The starting design is a 67-residue minibinder that lays two helices against an anti-sigma factor from Streptomyces. Its first helix follows a long helix of the target, while its second touches both that helix and the neighbouring strands.

The target sequence is: MPSGGRRVRVDRGTPGGGRLPTAAHRGQGTGHVCHRRRTPASAAHPATLGGVAVWQTQNGQDLKQRTRQAQQQLDEVSAVLAAPDPRTVHSRAADGALTTVVASDRQNKAVFTAAGLPATAAGKTYQLWLDHHGTMSPAGLIDHDGTAVLTGNPAGAAAIGLALEPAGGSSRPTTEPLFLMTLPA

The starting binder is: SRRLVEELLAKIARRQDELIAAVNASYRANLRGGMDPARAGRIHRSRLRRVGTVMDNLRASARAALD

Co-folded model of the target and the binder:
């Protein structure tokens, strides 16, 4: 997901004020589709000396944690791409968005890649769905373009769906899929 | 900091090289096994393109972590 990243933004006040008001912006969901806008801290909480020290410590731990997560994602993606039993589907939406799924039943893993997805409205997210012959189960959230490893059990799935859902995702679909990507047998 | 991200970028590059080698080996095995060379070539190019796209996305995500 590019960003954490559409929303993680340095929230900067003007010089001397330091607190303004622009804290809402970073990818706060569990899915990973984020970008280039950033903020260090909420503008509603002006820092004192103690706040600075805590901020620096948490940012270091956050980067270490994000790096470990990215390394895990790299390992999972690599296993799927190297698997001897790939099932792959490419899709192109009328608006030009491009998606790819690669799935391996042996690895019980699938990888989703998207380019050109429109930004979601406030309060919405993209959600991936595993379609086991009509039974839909949640498979992860996507906030922006990029690569994601599906959650759940993709082995045996007939298709992967991508749909708009309320922020935080849904346990059952609440909308029709924007894409239903049928995996070849 | 920047050093952690550079180490991640280096790992991505090594894994990409390993994947490319595996995809190339599969292509050669398909040809030895008698697959039509045009079909083997299409599969080979498609797999290489997929590796490139996915690894480019992972690098972009790693670089965005510096922000």
């Amino acid at each position: 997901m590019p960003s954490g990243g559409r929303r993680v933004r340095v929230d900067r006040g003007t010089p001397g004020g330091g607190r303004l008001p622009t804290a809402a912006h970073r990818g706060q969901g569990t899915g990973h589709v984020c970008h280039r806008r950033r903020t260090p801290a909420s503008a509603a909480h002006p820092a004192t000396l103690g706040g600075v020290a805590v901020w620096q410590t948490q940012n270091g731990q956050d980067l270490k944690q994000r790096t470990r997560q990215a390394q895990q994602q790299l390992d999972e993606v690599s296993a799927v791409l190297a698997a001897p039993d790939p099932r792959t589907v490419h899709s192109r939406a009328a608006d030009g968005a491009l998606t790819t799924v690669v799935a391996s039943d042996r690895q019980n893993k699938a990888v989703f890649t998207a380019a050109g997805l429109p930004a979601t409205a406030a309060g919405k997210t993209y959600q991936l769905w595993l379609d086991h012959h009509g039974t839909m189960s949640p498979a992860g959230l996507i906030d922006h373009d990029g690569t994601a490893v599906l959650t759940g059990n993709p082995a045996g799935a007939a298709a992967i769906g991508l749909a708009l859902e309320p922020a935080g995702g849904s346990s059952r679909p609440t909308t029709e899929p924007l894409f239903l990507m049928t995996l070849p047998a | 900091s920047r050093r952690l991200v550079e180490e991640l970028l280096a790992k991505i590059a090594r894994r990409q090289d390993e994947l490319i080698a595996a995809v190339n080996a599969s292509y050669r095995a398909n040809l030895r096994g008698g697959m039509d060379p045009a079909r083997a070539g299409r599969i080979h190019r498609s797999r290489l393109r997929r590796v490139g796209t996915v690894m480019d996305n992972l690098r972009a995500s790693a670089r965005a972590a510096l922000d």

All structures and binding changes here are computed, not measured. Each variant is compared with its parent, the best design up to that point.

Our model suggests that Arg15 to Ala severely hinders recognition of the target. From the binder's first helix, the arginine rests against the target's Leu74 and forms a salt bridge with its Asp75. Alanine only grazes Leu74 and Ser78, and the binder shifts. Both reach and charge probably matter, though this mutation cannot separate them. Arg15 stays.

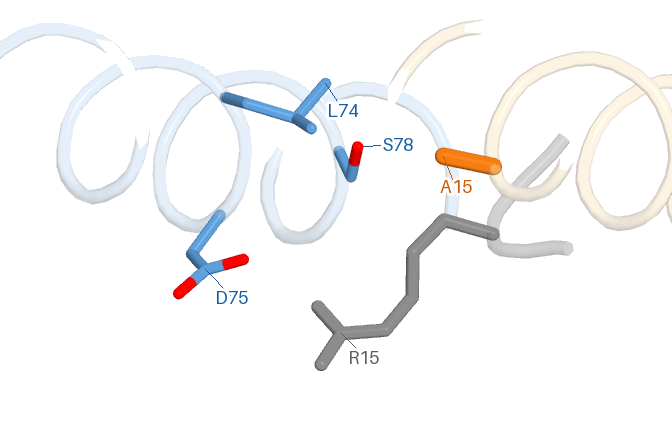
Arg15 to Ala, with the old side chain in gray, the new one in orange, and target residues Leu74, Asp75 and Ser78 in blue. Here and below, any dashes link polar atoms that lie close in one sampled model; the text follows the consensus of the predictions, so the two can differ.

The predicted outcome for Val51 to Leu, set against the parent, is a wash. Either side chain at this second-helix position only brushes the target's Leu81. The binder moves and its Leu58 leaves the target's Thr147, with no evident net cost. Valine is retained.

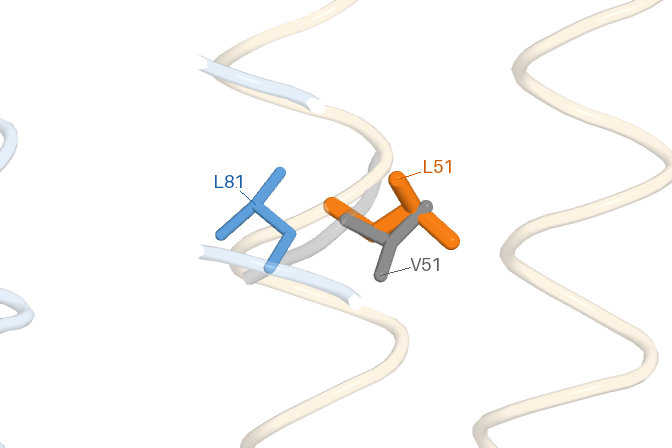
Val51 to Leu beside the target's Leu81.

With Leu4 to Gln installed, the design is expected to be an equivalent binder. Leu4, early in the first helix, lies against the target's Leu63 and Lys64, whereas glutamine just reaches Thr67 in a shifted pose. The leucine's packing seems dispensable in this parent, but the mutation is not carried forward.

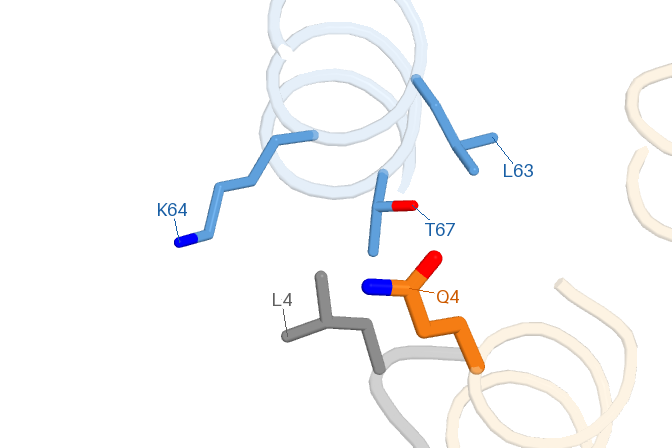
Leu4 to Gln with target residues Leu63, Lys64 and Thr67.

The modelled complex suggests that Ala65 to Met greatly tightens binding. Near the end of the second helix, alanine offers only a backbone hydrogen bond to the target's Arg66. Methionine instead nestles against both Leu63 and Arg66, plausibly because its long, nonpolar side chain can cover the leucine and the arginine's hydrocarbon stem. As the binder resettles, its Val54 meets the target's Val77 and its Leu58 loses Thr147. This variant becomes the parent.

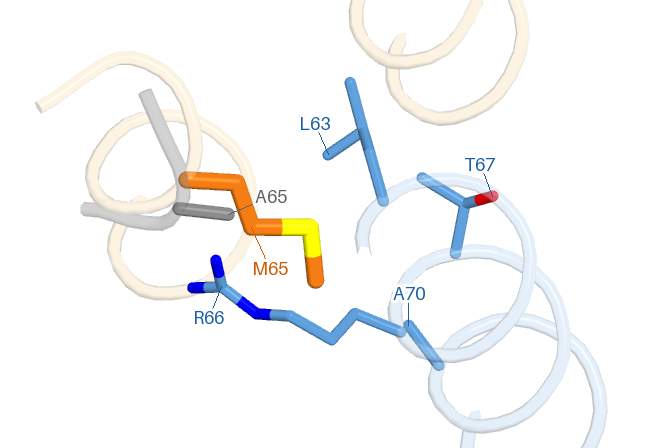
Ala65 to Met among target residues Leu63, Arg66, Thr67 and Ala70.

For Leu8 to Phe, we'd expect weaker binding than the parent's. The ring keeps this first-helix position's contacts with the target's Ala70 and Gln71 and adds Leu74. Elsewhere, contacts are traded: binder Asn57 gains a hydrogen bond to Thr113, for example, while binder Leu4 and Val54 lose Leu63 and Val77, respectively. The extra bulk may disturb the fit along the target helix, so Leu8 remains.

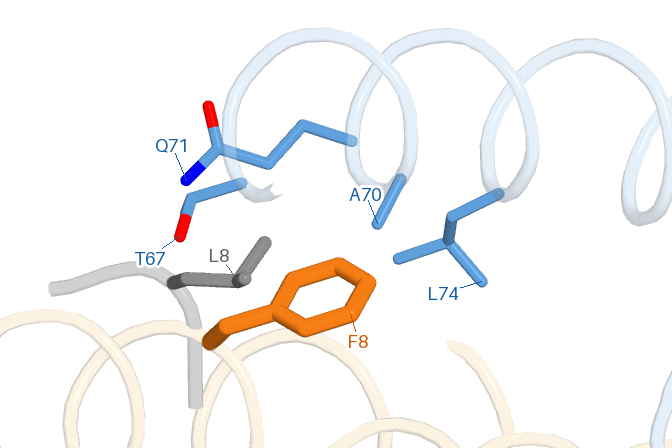
Leu8 to Phe facing target residues Thr67, Ala70, Gln71 and Leu74.

Our model suggests that Val51 to Ala leaves recognition essentially unaffected. Alanine, like valine, skims the target's Leu81, although binder Leu19 and Val54 lose touch with Ser78 and Val77. With both larger and smaller residues tolerated, position 51 appears to contribute little. The parent stands.

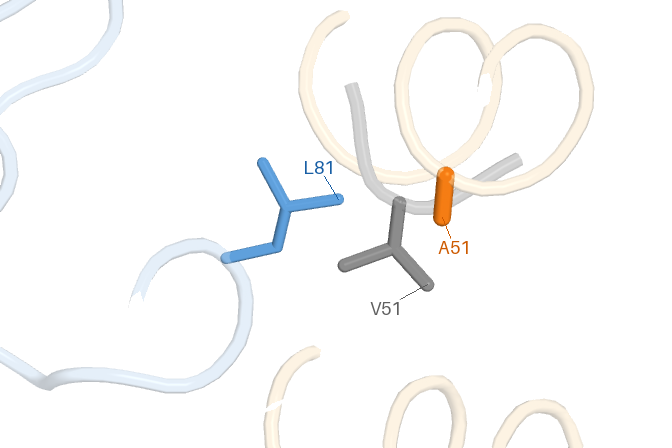
Val51 to Ala next to the target's Leu81.

Against the parent, the computed outcome for Met65 to Leu is a draw. Leucine engages the same target residues, Leu63 and Arg66, which suggests that the site rewards nonpolar bulk and has no special need for sulfur. Methionine is kept.

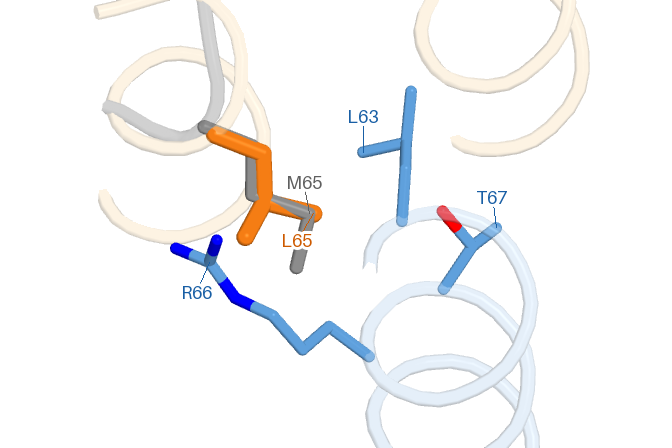
Met65 to Leu, with the old binder laid onto the new pose, near target residues Leu63, Arg66 and Thr67.

With Val54 to Ile in place, the design is predicted to bind about as well. This second-helix residue holds on to the target's Leu81 and exchanges Val77 for Thr113, while binder Arg50 comes off Thr100. The added methyl group seems only to redistribute the packing, and is not adopted.

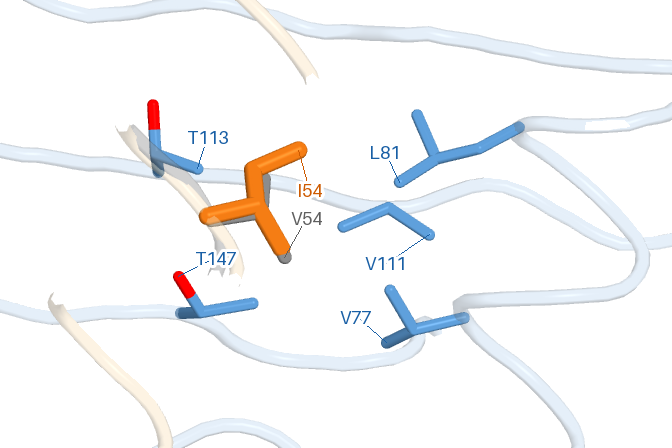
Val54 to Ile amid target residues Val77, Leu81, Val111, Thr113 and Thr147.

In the modelled complex, Met65 to Gln loosens binding. Glutamine still leans on the target's Arg66, makes a backbone hydrogen bond to it and also hydrogen-bonds to Thr67, but it gives up Leu63. Contacts rearrange further along the helix too, where binder Arg47 and Asn57 lose hydrogen bonds and Arg50 gains one. Since glutamine is about as long as methionine, the likely lesson is that a polar amide cannot replace nonpolar contact with Leu63. Met65 stays.

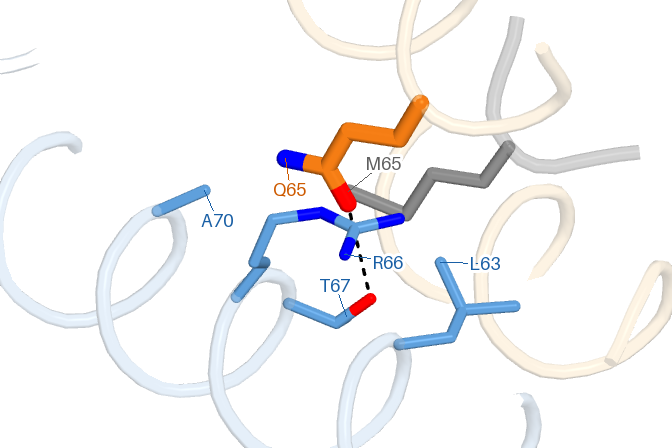
Met65 to Gln with target residues Leu63, Arg66, Thr67 and Ala70.

For Lys11 to Arg, we'd expect binding on par with the parent's. Both side chains reach from the first helix across the target's Gln71 and Leu74. Arginine drops the lysine's salt bridge to Asp75, while binder Arg15 picks up a hydrogen bond to Ser78, perhaps in compensation. Lysine is retained.

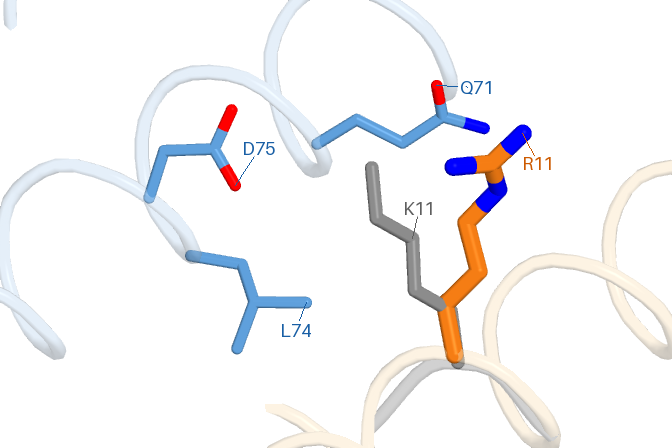
Lys11 to Arg opposite target residues Gln71, Leu74 and Asp75.

Our model suggests that Ser1 to Tyr hinders recognition. At the binder's N-terminus, just ahead of the first helix, serine hardly meets the target's Leu63. Tyrosine settles onto Gly60 and Leu63, while the distant binder Val54 loses Val77. That same loss is tolerated in other variants, so the contacts do not really explain the result. The mutation is set aside.

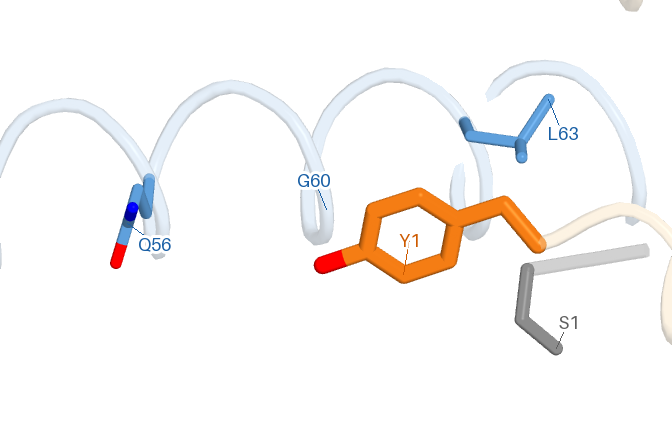
Ser1 to Tyr near target residues Gln56, Gly60 and Leu63.

The predicted outcome for Arg50 to Ala, relative to the parent, is a gain. From the second helix, the arginine stretches over Thr88, Thr100 and Val102 on the target's strands and hydrogen-bonds to His90. Alanine scarcely touches any of them, but binder Ser46 now hydrogen-bonds to His90 and binder Arg47 rests on Pro86. Some contacts lapse, including the hydrogen bond from binder Asn57 to Thr147. Removing a bulky, charged residue may let its neighbours sit more comfortably on this surface. This variant, carrying Met65 and Ala50, is the new parent.

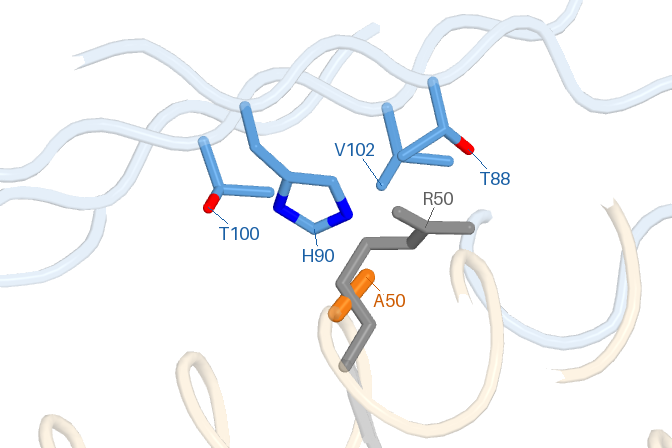
Arg50 to Ala over target residues Thr88, His90, Thr100 and Val102.

With Ala38 to Arg installed, we predict an equivalent binder. The position lies early in the second helix, and neither residue makes lasting contact with the target, so the new charge presumably has nothing to act on. Alanine remains.

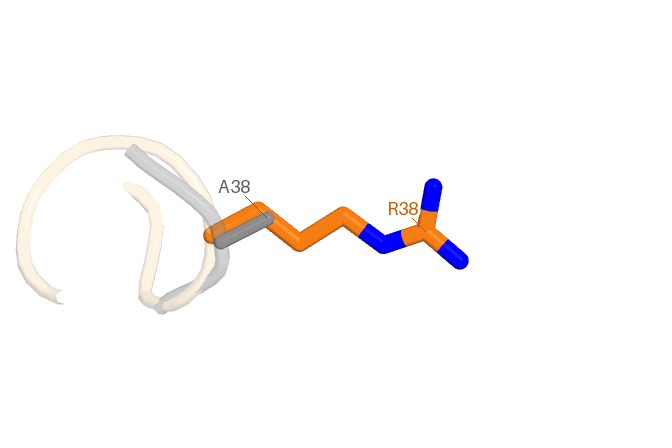
Ala38 to Arg, with no target residue close enough to be drawn.

The modelled complex suggests that Val54 to Ile, now on the Ala50 parent, does not change binding. Valine here already contacts the target's Leu81 and Thr113, and isoleucine simply does the same. Either branched, nonpolar residue seems to serve, and valine is kept.

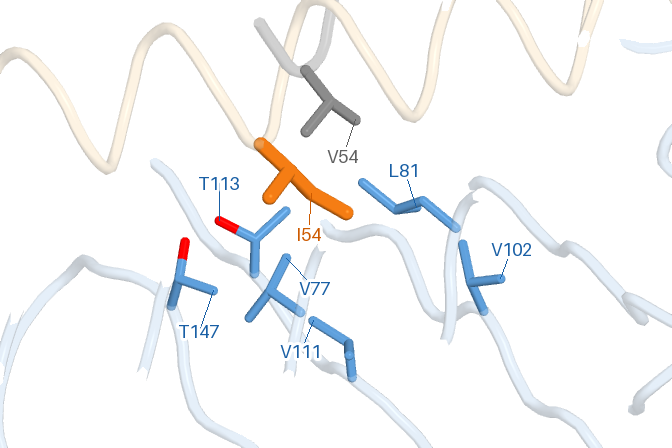
Val54 to Ile surrounded by target residues Val77, Leu81, Val102, Val111, Thr113 and Thr147.

For Lys11 to Arg on this same parent, we'd expect comparable binding. Arginine preserves the contacts with the target's Gln71 and Leu74 and again forfeits the Asp75 salt bridge, while binder Leu58 gains Gln73. The bridge from position 11 thus looks expendable, at least when a long, positive side chain remains. The parent is unchanged.

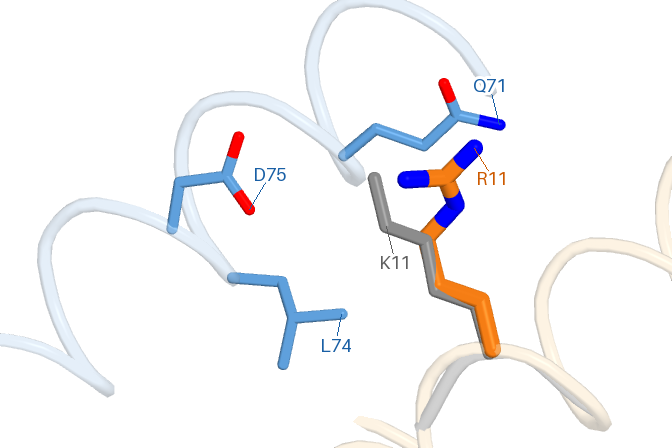
Lys11 to Arg alongside target residues Gln71, Leu74 and Asp75.

The best design overall combines Ala65 to Met with Arg50 to Ala. It is predicted to bind far better than the starting design, and its interface is modelled with confidence.

Its sequence is: SRRLVEELLAKIARRQDELIAAVNASYRANLRGGMDPARAGRIHRSRLRAVGTVMDNLRASARAMLD

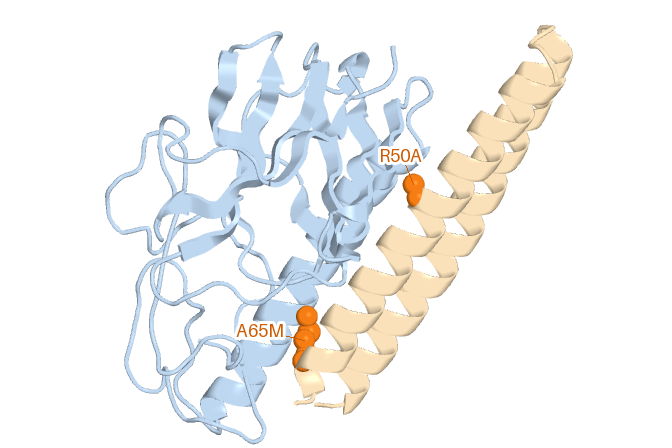
The whole final complex, with the target in pale blue, the binder in pale orange, and the changed side chains, Ala50 and Met65, as orange spheres.

The predictions favor a binder that grips the target's long helix at well-separated points. Binder position 65 wants a sizeable nonpolar residue, methionine or leucine, against the target's Leu63 and Arg66, and position 15 does far better with arginine than alanine at Leu74 and Asp75. Around these, binder Leu8, Ile12, Leu19, Val54 and Met55 form a nonpolar face along the target from Thr67 to Ala82, though only positions 8 and 54 are tested. Leucine is preferred to phenylalanine at 8, and valine or isoleucine suits 54. Over the strands, the predictions favor a small residue at 50, with binder Ser46 hydrogen-bonding to the target's His90. Binder positions 4, 11, 38 and 51 tolerate the mutations tried without benefiting. The things to avoid are truncating Arg15, putting a small or polar residue at 65, and adding aromatic bulk at 1 or 8, where touching more of the target comes with weaker predicted binding.